# Side-chain swaps in a nanobody designed against cystatin-B

The target is cystatin-B: MMCGAPSAAQPATAETQNMADQVRSQLEEKENKKFPVFEAVSFRSQVVAGTNYFIKVHVGDEEFVHLRVFQSLPHENKPLTLSNYQTNKAKHDELSYF

The starting nanobody, numbered sequentially along its chain, is: QVKLQESGGGLVQPGESLTLSCAVSVRISSFLYVGWYRQAPGKQREMVASINFTGGTYYLDSVKGRFTVSRDNTKNTVKLQMNSLKPEDTAIYYCNAQGYEDGLVVNYWGQGTQVTVSS

Co-folded model of the target and the binder:
Amino acid sequence: MMCGAPSAAQPATAETQNMADQVRSQLEEKENKKFPVFEAVSFRSQVVAGTNYFIKVHVGDEEFVHLRVFQSLPHENKPLTLSNYQTNKAKHDELSYF
Amino acid sequence: QVKLQESGGGLVQPGESLTLSCAVSVRISSFLYVGWYRQAPGKQREMVASINFTGGTYYLDSVKGRFTVSRDNTKNTVKLQMNSLKPEDTAIYYCNAQGYEDGLVVNYWGQGTQVTVSS
Repeated sequence: MMCGAPSAAQPATAETQNMADQVRSQLEEKENKKFPVFEAVSFRSQVVAGTNYFIKVHVGDEEFVHLRVFQSLPHENKPLTLSNYQTNKAKHDELSYF
Repeated sequence: QVKLQESGGGLVQPGESLTLSCAVSVRISSFLYVGWYRQAPGKQREMVASINFTGGTYYLDSVKGRFTVSRDNTKNTVKLQMNSLKPEDTAIYYCNAQGYEDGLVVNYWGQGTQVTVSS
């Protein structure tokens, strides 16, 4: 299926933070560490069969992570999935497709 | 406690329009999807229209171009504008809100409002 281009970056909302919170444990398991600071800062979205969200999350100090979170179609009733991520990002690193 | 209350159903003639409205007892920004399902007699409930928190919309193919889902986070309402109604659209329409708790999908439903399109 042909995917649309990701949207322009937008400031995080309460919904973005909720989405980050829902996949936080998936990241913690993959990184084998806890993230007591996990503040969504900005996001981009991309329509696929569902929606990919690319979320910049502040994890303390000057360290950021970028998450790719997949939200399936509504009737599929599937949980949010952390499908990819990037660590060791800086505040002004661009949210890109990954 | 999440409550959803539909209104706006009724009896109409083919080609007419109706607007369904759903009042949600909590902030609808708490949900990743809000929208509408319908169930005709003897049929399974099917998704009609849904809208995610960024405004992306999803429609059943047979209603695309005729129905429009929208939300108002300030009024905590979800609306379904139904144009060019057909007898096939006759069903009970349910408001739905979908969220996540502990990684599990949770769906909340209203009581339903009847839409009848006469022949």

All structures and binding effects described here are computed predictions, not measurements.

## 1. Y100D+D102P

Swapping in Y100D+D102P is predicted to make the binder's hold on the target far looser. In the parent sequence, CDR3 residue Y100 rests against target Q22, P79 and L80 and hydrogen-bonds to the backbone of K78, while binder D102 only grazes Q22. The mutant cannot be placed reliably on the target. Replacing the aromatic ring with a charge may be responsible, but proline could also distort the loop.

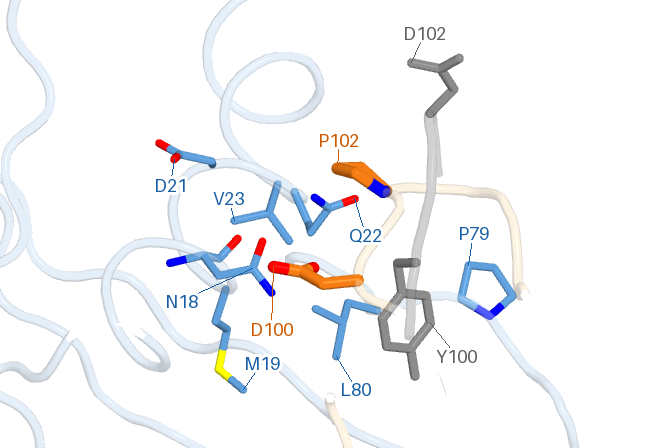
Y100D+D102P is overlaid on the parent pose near target Q22, P79 and L80, with old side chains in gray, new ones in orange and target residues in blue. These views use one predicted model apiece and draw its polar contacts as dashes; the text goes by what most predictions agree on, which may be fewer bonds.

## 2. T54P+G56I

The T54P+G56I pair strengthens the predicted interaction and gives the new parent sequence. In CDR2, T54 touches target F43, whereas P54 reaches both F43 and Y53. Binder G56 has no stable contact, but I56 meets target V47. Framework residue M47 loses contact with target P74. Extra nonpolar coverage of the target's strands plausibly explains the gain, although neither swap is tested alone.

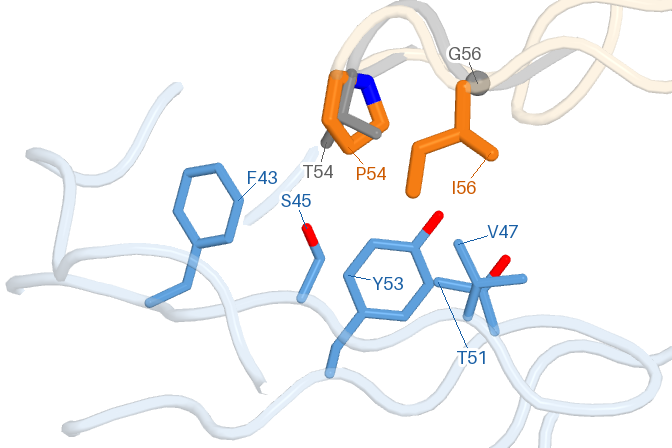
T54P+G56I is shown beside target F43, V47 and Y53.

## 3. D102G

Incorporating D102G is expected to leave affinity about the same, and the swap is not kept. In the current parent, CDR3 residue D102 has no persistent target contact, and glycine only brushes target Q22. The acidic side chain therefore appears dispensable.

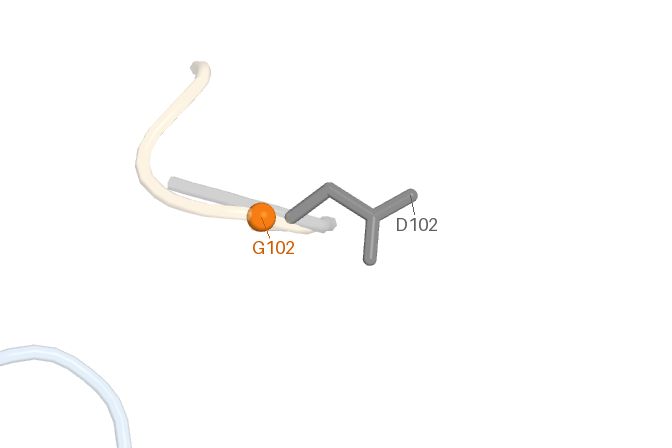
D102G is shown with no target residue close enough to be drawn.

## 4. L32A+N52E

For the L32A+N52E mutant, predicted binding strength shrinks sharply. CDR1 residue L32 normally lies against target M19 and L80, with its backbone hydrogen-bonded to Q71. CDR2 residue N52 hydrogen-bonds to target T51 and Y53. No dependable binding arrangement emerges for the mutant. Alanine removes nonpolar bulk, and glutamate replaces a neutral amide with a longer, charged group, so either could be the cause.

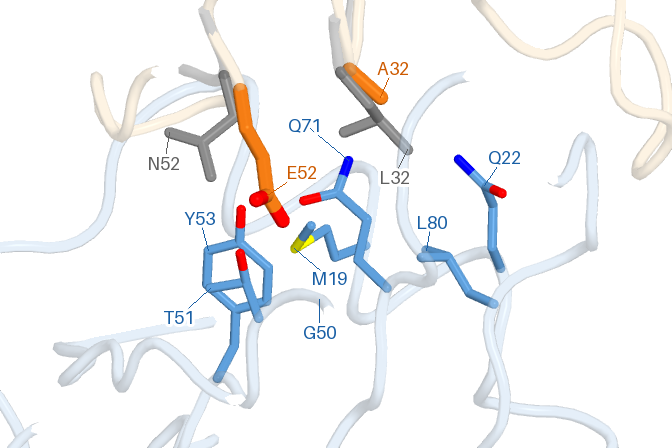
L32A+N52E is overlaid on the parent pose near target M19, T51, Y53, Q71 and L80.

## 5. V34L

Carrying V34L, the binder improves in predicted binding and becomes the parent sequence. Neither valine nor leucine at this CDR1 position makes a steady contact with the target. Elsewhere, binder L32 gains contact with target E15, framework R71 forms a salt bridge to E15, and the backbone of binder G103 hydrogen-bonds to target Q22. Binder L32 loses target L80, and V105 loses P79. The benefit appears indirect, perhaps because the larger side chain adjusts how the loops sit.

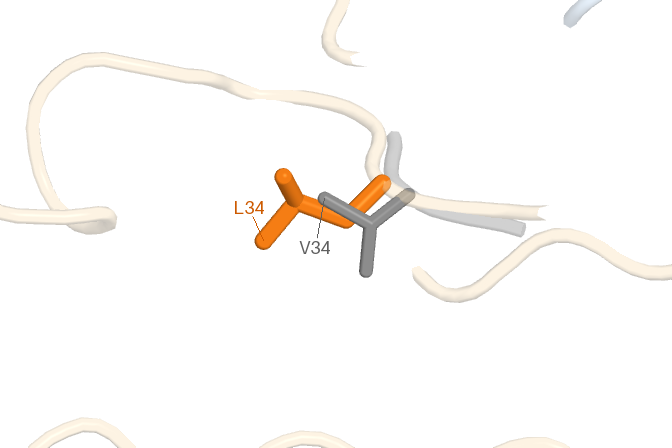
V34L is shown with no target residue within drawing range.

## 6. F53H+V105S

The F53H+V105S mutant's engagement with the target is predicted to fade, so the parent stands. CDR2 residue F53 lies against target E15, T16, F43 and Y53. Histidine keeps most of this and adds packing and a hydrogen bond with T13, but loses T16. In CDR3, V105 contacts target N77 and K78, while serine retains only N77. Both swaps make a nonpolar side chain more polar, and the new hydrogen bond apparently does not compensate.

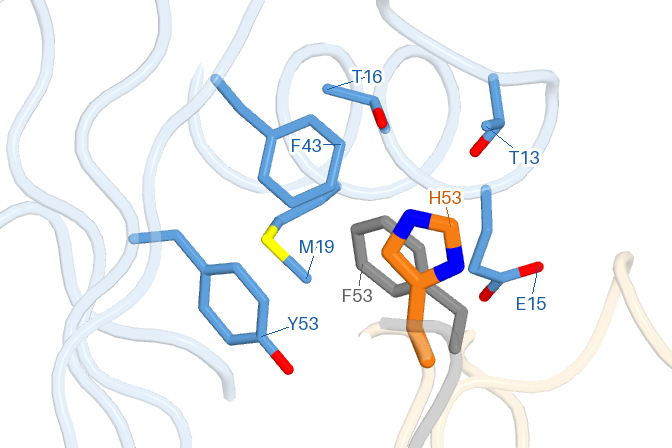
F53H is shown among target T13, E15, T16, F43 and Y53.

## 7. Y33A

With Y33A, the modelled hold is neither appreciably tighter nor looser, and the swap is not adopted. CDR1 residue Y33 covers target Q71, L73 and P74 and hydrogen-bonds to the backbone of S72. Alanine keeps only P74. Binder S50 and Y58 also lose P74, and the binder's R71 salt bridge disappears. However, binder Y37 now reaches target H75, and M47 reaches P74 and H75. These new contacts may offset the missing ring.

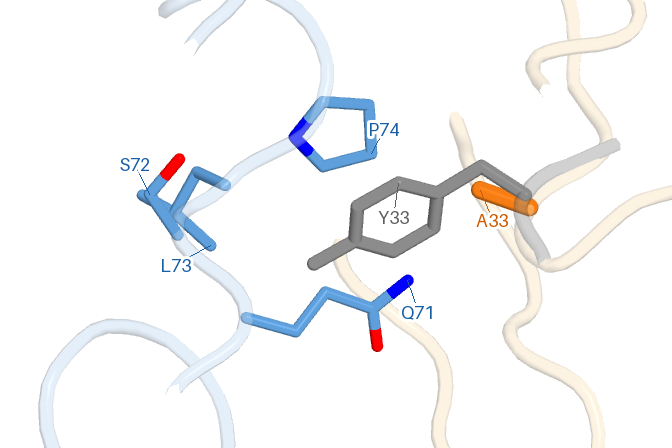
Y33A is shown next to target Q71, S72, L73 and P74.

## 8. F53D+Y100K

The F53D+Y100K pair greatly weakens the predicted interaction. It removes the CDR2 ring that meets target E15, T16, F43 and Y53, along with the CDR3 ring that meets Q22, P79 and L80. The mutant has no well-defined position on the target. Burying charges against these largely nonpolar surfaces is probably costly, especially an aspartate near target E15, but the two effects cannot be separated.

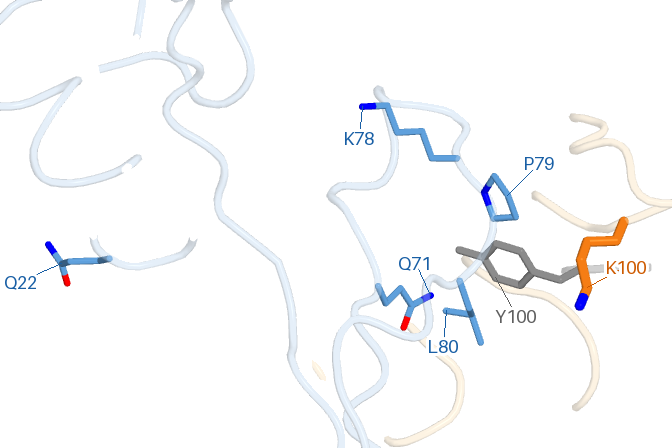
Y100K is shown near target Q22, P79 and L80.

## 9. F53N

Incorporating F53N is expected to reduce affinity severely. Asparagine keeps contact with target E15 but gives up T16, F43 and Y53. The losses spread to neighbors, as binder L32 leaves target E15 and M19 and binder P54 leaves F43. V105 regains target P79, to little apparent benefit. This single swap shows that F53 matters in its own right, probably because its ring fills the space between the target's helix and strands.

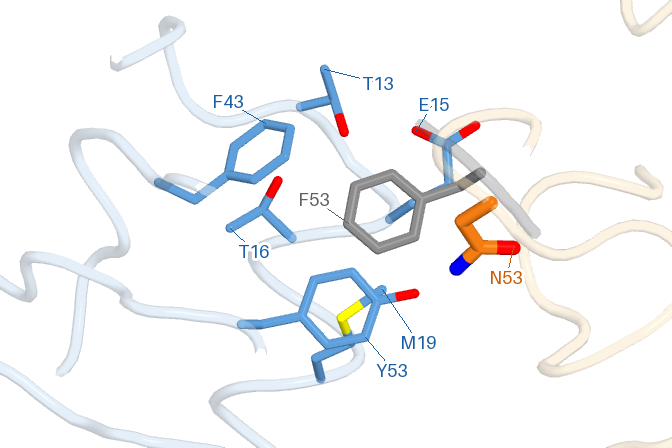
F53N is shown with target E15, T16, F43 and Y53.

## 10. L32H+F53G

For the L32H+F53G mutant, computed binding strength declines. H32 preserves leucine's contacts with target E15, M19 and Q71 and adds packing and a hydrogen bond with N18. G53, lacking a side chain, only skims target E15. Binder P54 loses target F43, and binder S29 and R71 lose E15, while V105 gains P79. The missing ring is the likely liability. The decline is milder than with F53N, but a benefit from H32 is unproven.

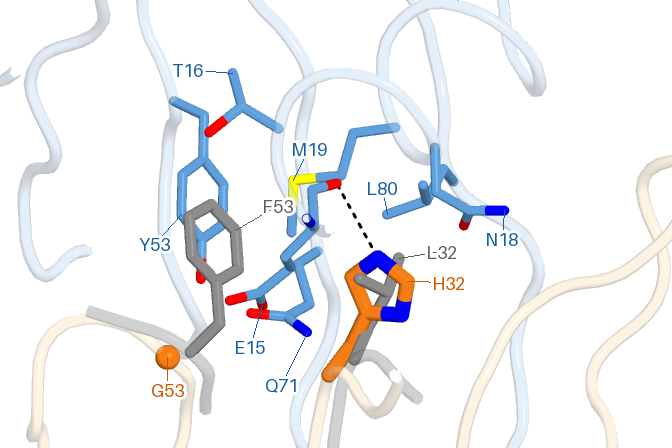
L32H+F53G is shown near target E15, N18, M19 and Y53.

## 11. P54I+Y58H

Carrying P54I+Y58H, the binder is impaired in predicted binding relative to the parent. In CDR2, I54 retains target F43 but not Y53. Binder Y58 lies against target G50, L73 and P74 and hydrogen-bonds to T51 and the G50 backbone, whereas histidine touches only L73. Binder M47 and Q98 pick up packing with target P74, but S29, L32 and N52 lose interactions with target E15, Q71 and T51, respectively. Reduced coverage at either swapped position could explain the decline.

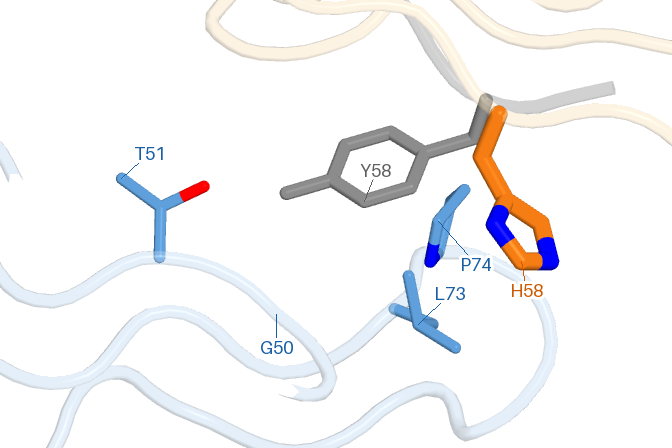
Y58H is shown beside target G50, T51, L73 and P74.

## 12. S29D

The S29D mutant's engagement with the target likely remains steady in the model, and serine is retained. CDR1 residue S29 touches target E15, and aspartate touches both A14 and E15. The added contact brings no evident gain, and the nearby like charge no evident penalty, possibly because this spot is open to solvent.

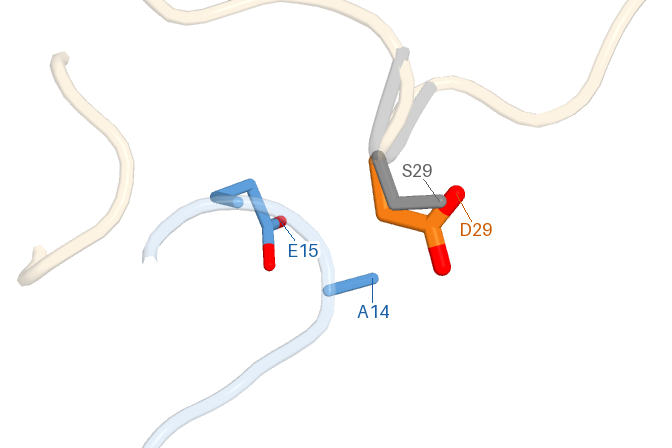
S29D is shown next to target A14 and E15.

## 13. Y33R+F53Y

Swapping in Y33R+F53Y makes the predicted hold much looser. Binder R33 keeps target Q71, P74 and the hydrogen bond to the S72 backbone, losing L73. The new tyrosine at binder position 53 keeps all of phenylalanine's partners, adds target M19 and hydrogen-bonds to T16. Binder M47 gains target P74, while the L32 backbone bond and the binder's R71 salt bridge are lost. These modest changes do not explain so large a drop, and neither swap is isolated.

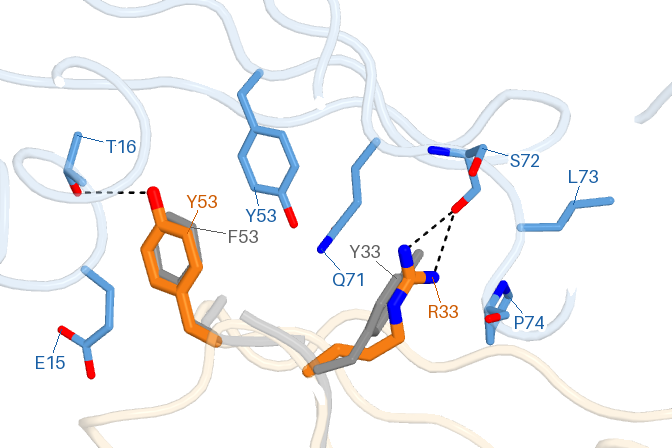
Y33R+F53Y is shown with target E15, T16, Y53, Q71, S72 and P74.

## 14. Q98F

Q98F on its own markedly weakens the computed interaction. CDR3 residue Q98 hydrogen-bonds to target N77 and the backbone of P74. Phenylalanine can do neither and simply rests against N77. Binder L32 also loses target E15 and Q71, and G103 loses Q22, although L32 regains L80 and V105 regains P79. This site seems to need a polar partner, which a bulky nonpolar ring cannot supply.

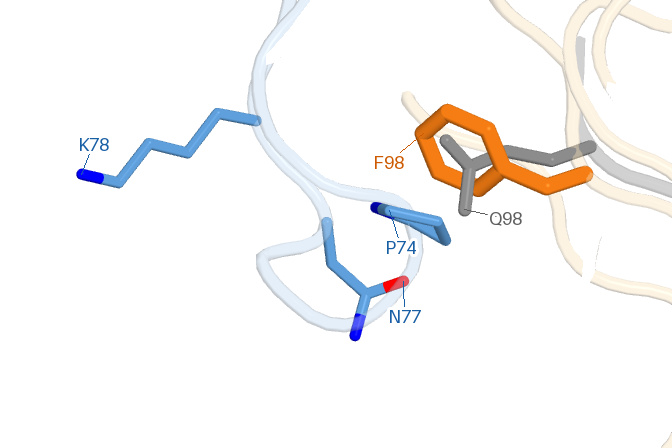
Q98F is shown near target P74, N77 and K78.

## 15. Y33Q

Incorporating Y33Q is not expected to alter affinity noticeably, and the parent stays unchanged. Glutamine preserves contact with target Q71 and P74 and the hydrogen bond to the S72 backbone, but not L73. Binder Y37 gains packing and a hydrogen bond to the backbone of target H75, and M47 gains P74. Binder Y58 loses P74, and the R71 salt bridge breaks. As with alanine, nearby framework residues appear to compensate.

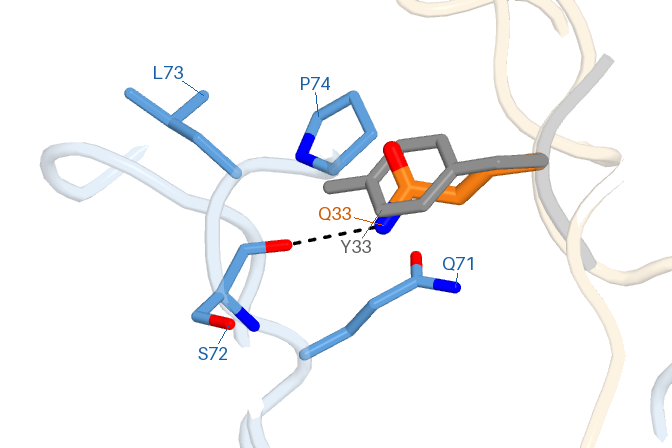
Y33Q is shown beside target Q71, S72, L73 and P74.

## 16. Y58W+V105P

For the Y58W+V105P mutant, predicted binding strength grows, and both swaps are kept. Binder W58 retains target L73 and P74 while giving up tyrosine's interactions with G50 and T51. P105 contacts target N77 and K78, as valine does. Binder M47 gains target P74, Y100 hydrogen-bonds to Q71, and G103 forms a backbone-to-backbone bond with L80. Y100 loses target P79, and L32 loses its bond to Q71. A broader ring or a stiffer CDR3 could account for the improvement.

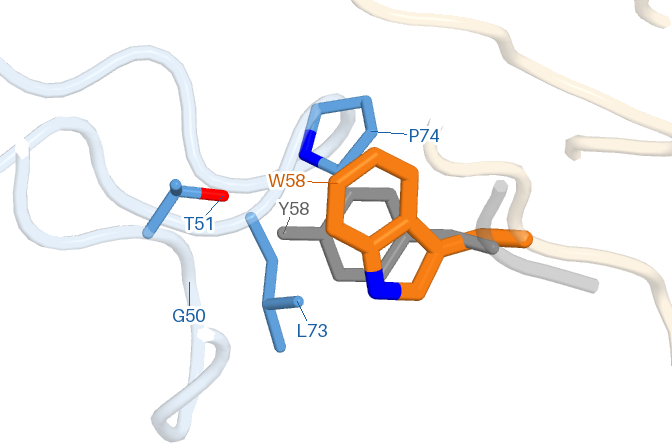
Y58W is shown with target G50, T51, L73 and P74.

## The resulting design

The best design carries V34L+T54P+G56I+Y58W+V105P. It is predicted to bind far better than the starting nanobody, with a confidently modelled interface.

Its sequence is: QVKLQESGGGLVQPGESLTLSCAVSVRISSFLYLGWYRQAPGKQREMVASINFPGITWYLDSVKGRFTVSRDNTKNTVKLQMNSLKPEDTAIYYCNAQGYEDGLPVNYWGQGTQVTVSS

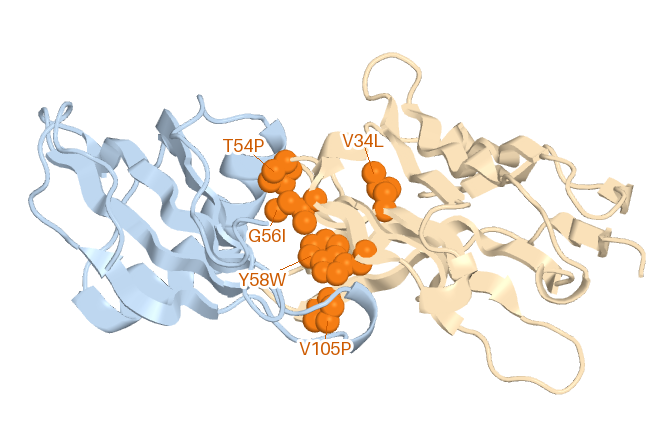
The whole final complex is shown with the target in pale blue, the binder in pale orange and side chains that differ from the start as orange spheres.

## What the predictions favor against cystatin-B

The predictions favor nonpolar coverage of the target's helix and strands, with phenylalanine at binder position 53 against target E15, T16, F43 and Y53. Binder P54 and I56, beneficial as a pair, extend this coverage toward target V47. W58 covers target L73 and P74 and is favored together with P105 in CDR3. Leucine at binder position 34 helps without a steady contact of its own.

At binder position 98, the predictions favor glutamine's hydrogen bonds to target P74 and N77. Binder L32 against target M19, N52 bonded to T51 and Y53, and Y100 against Q22 and L80 also seem worth preserving, although each is changed only in combination.

There is some latitude elsewhere, since binder position 29 accepts aspartate, 33 accepts alanine or glutamine, and 102 accepts glycine. The clearest changes to avoid are a small polar residue in place of F53 and a nonpolar ring in place of Q98. Charges at binder positions 52, 53 and 100 are also suspect, as every mutant carrying one fares far worse in predicted binding.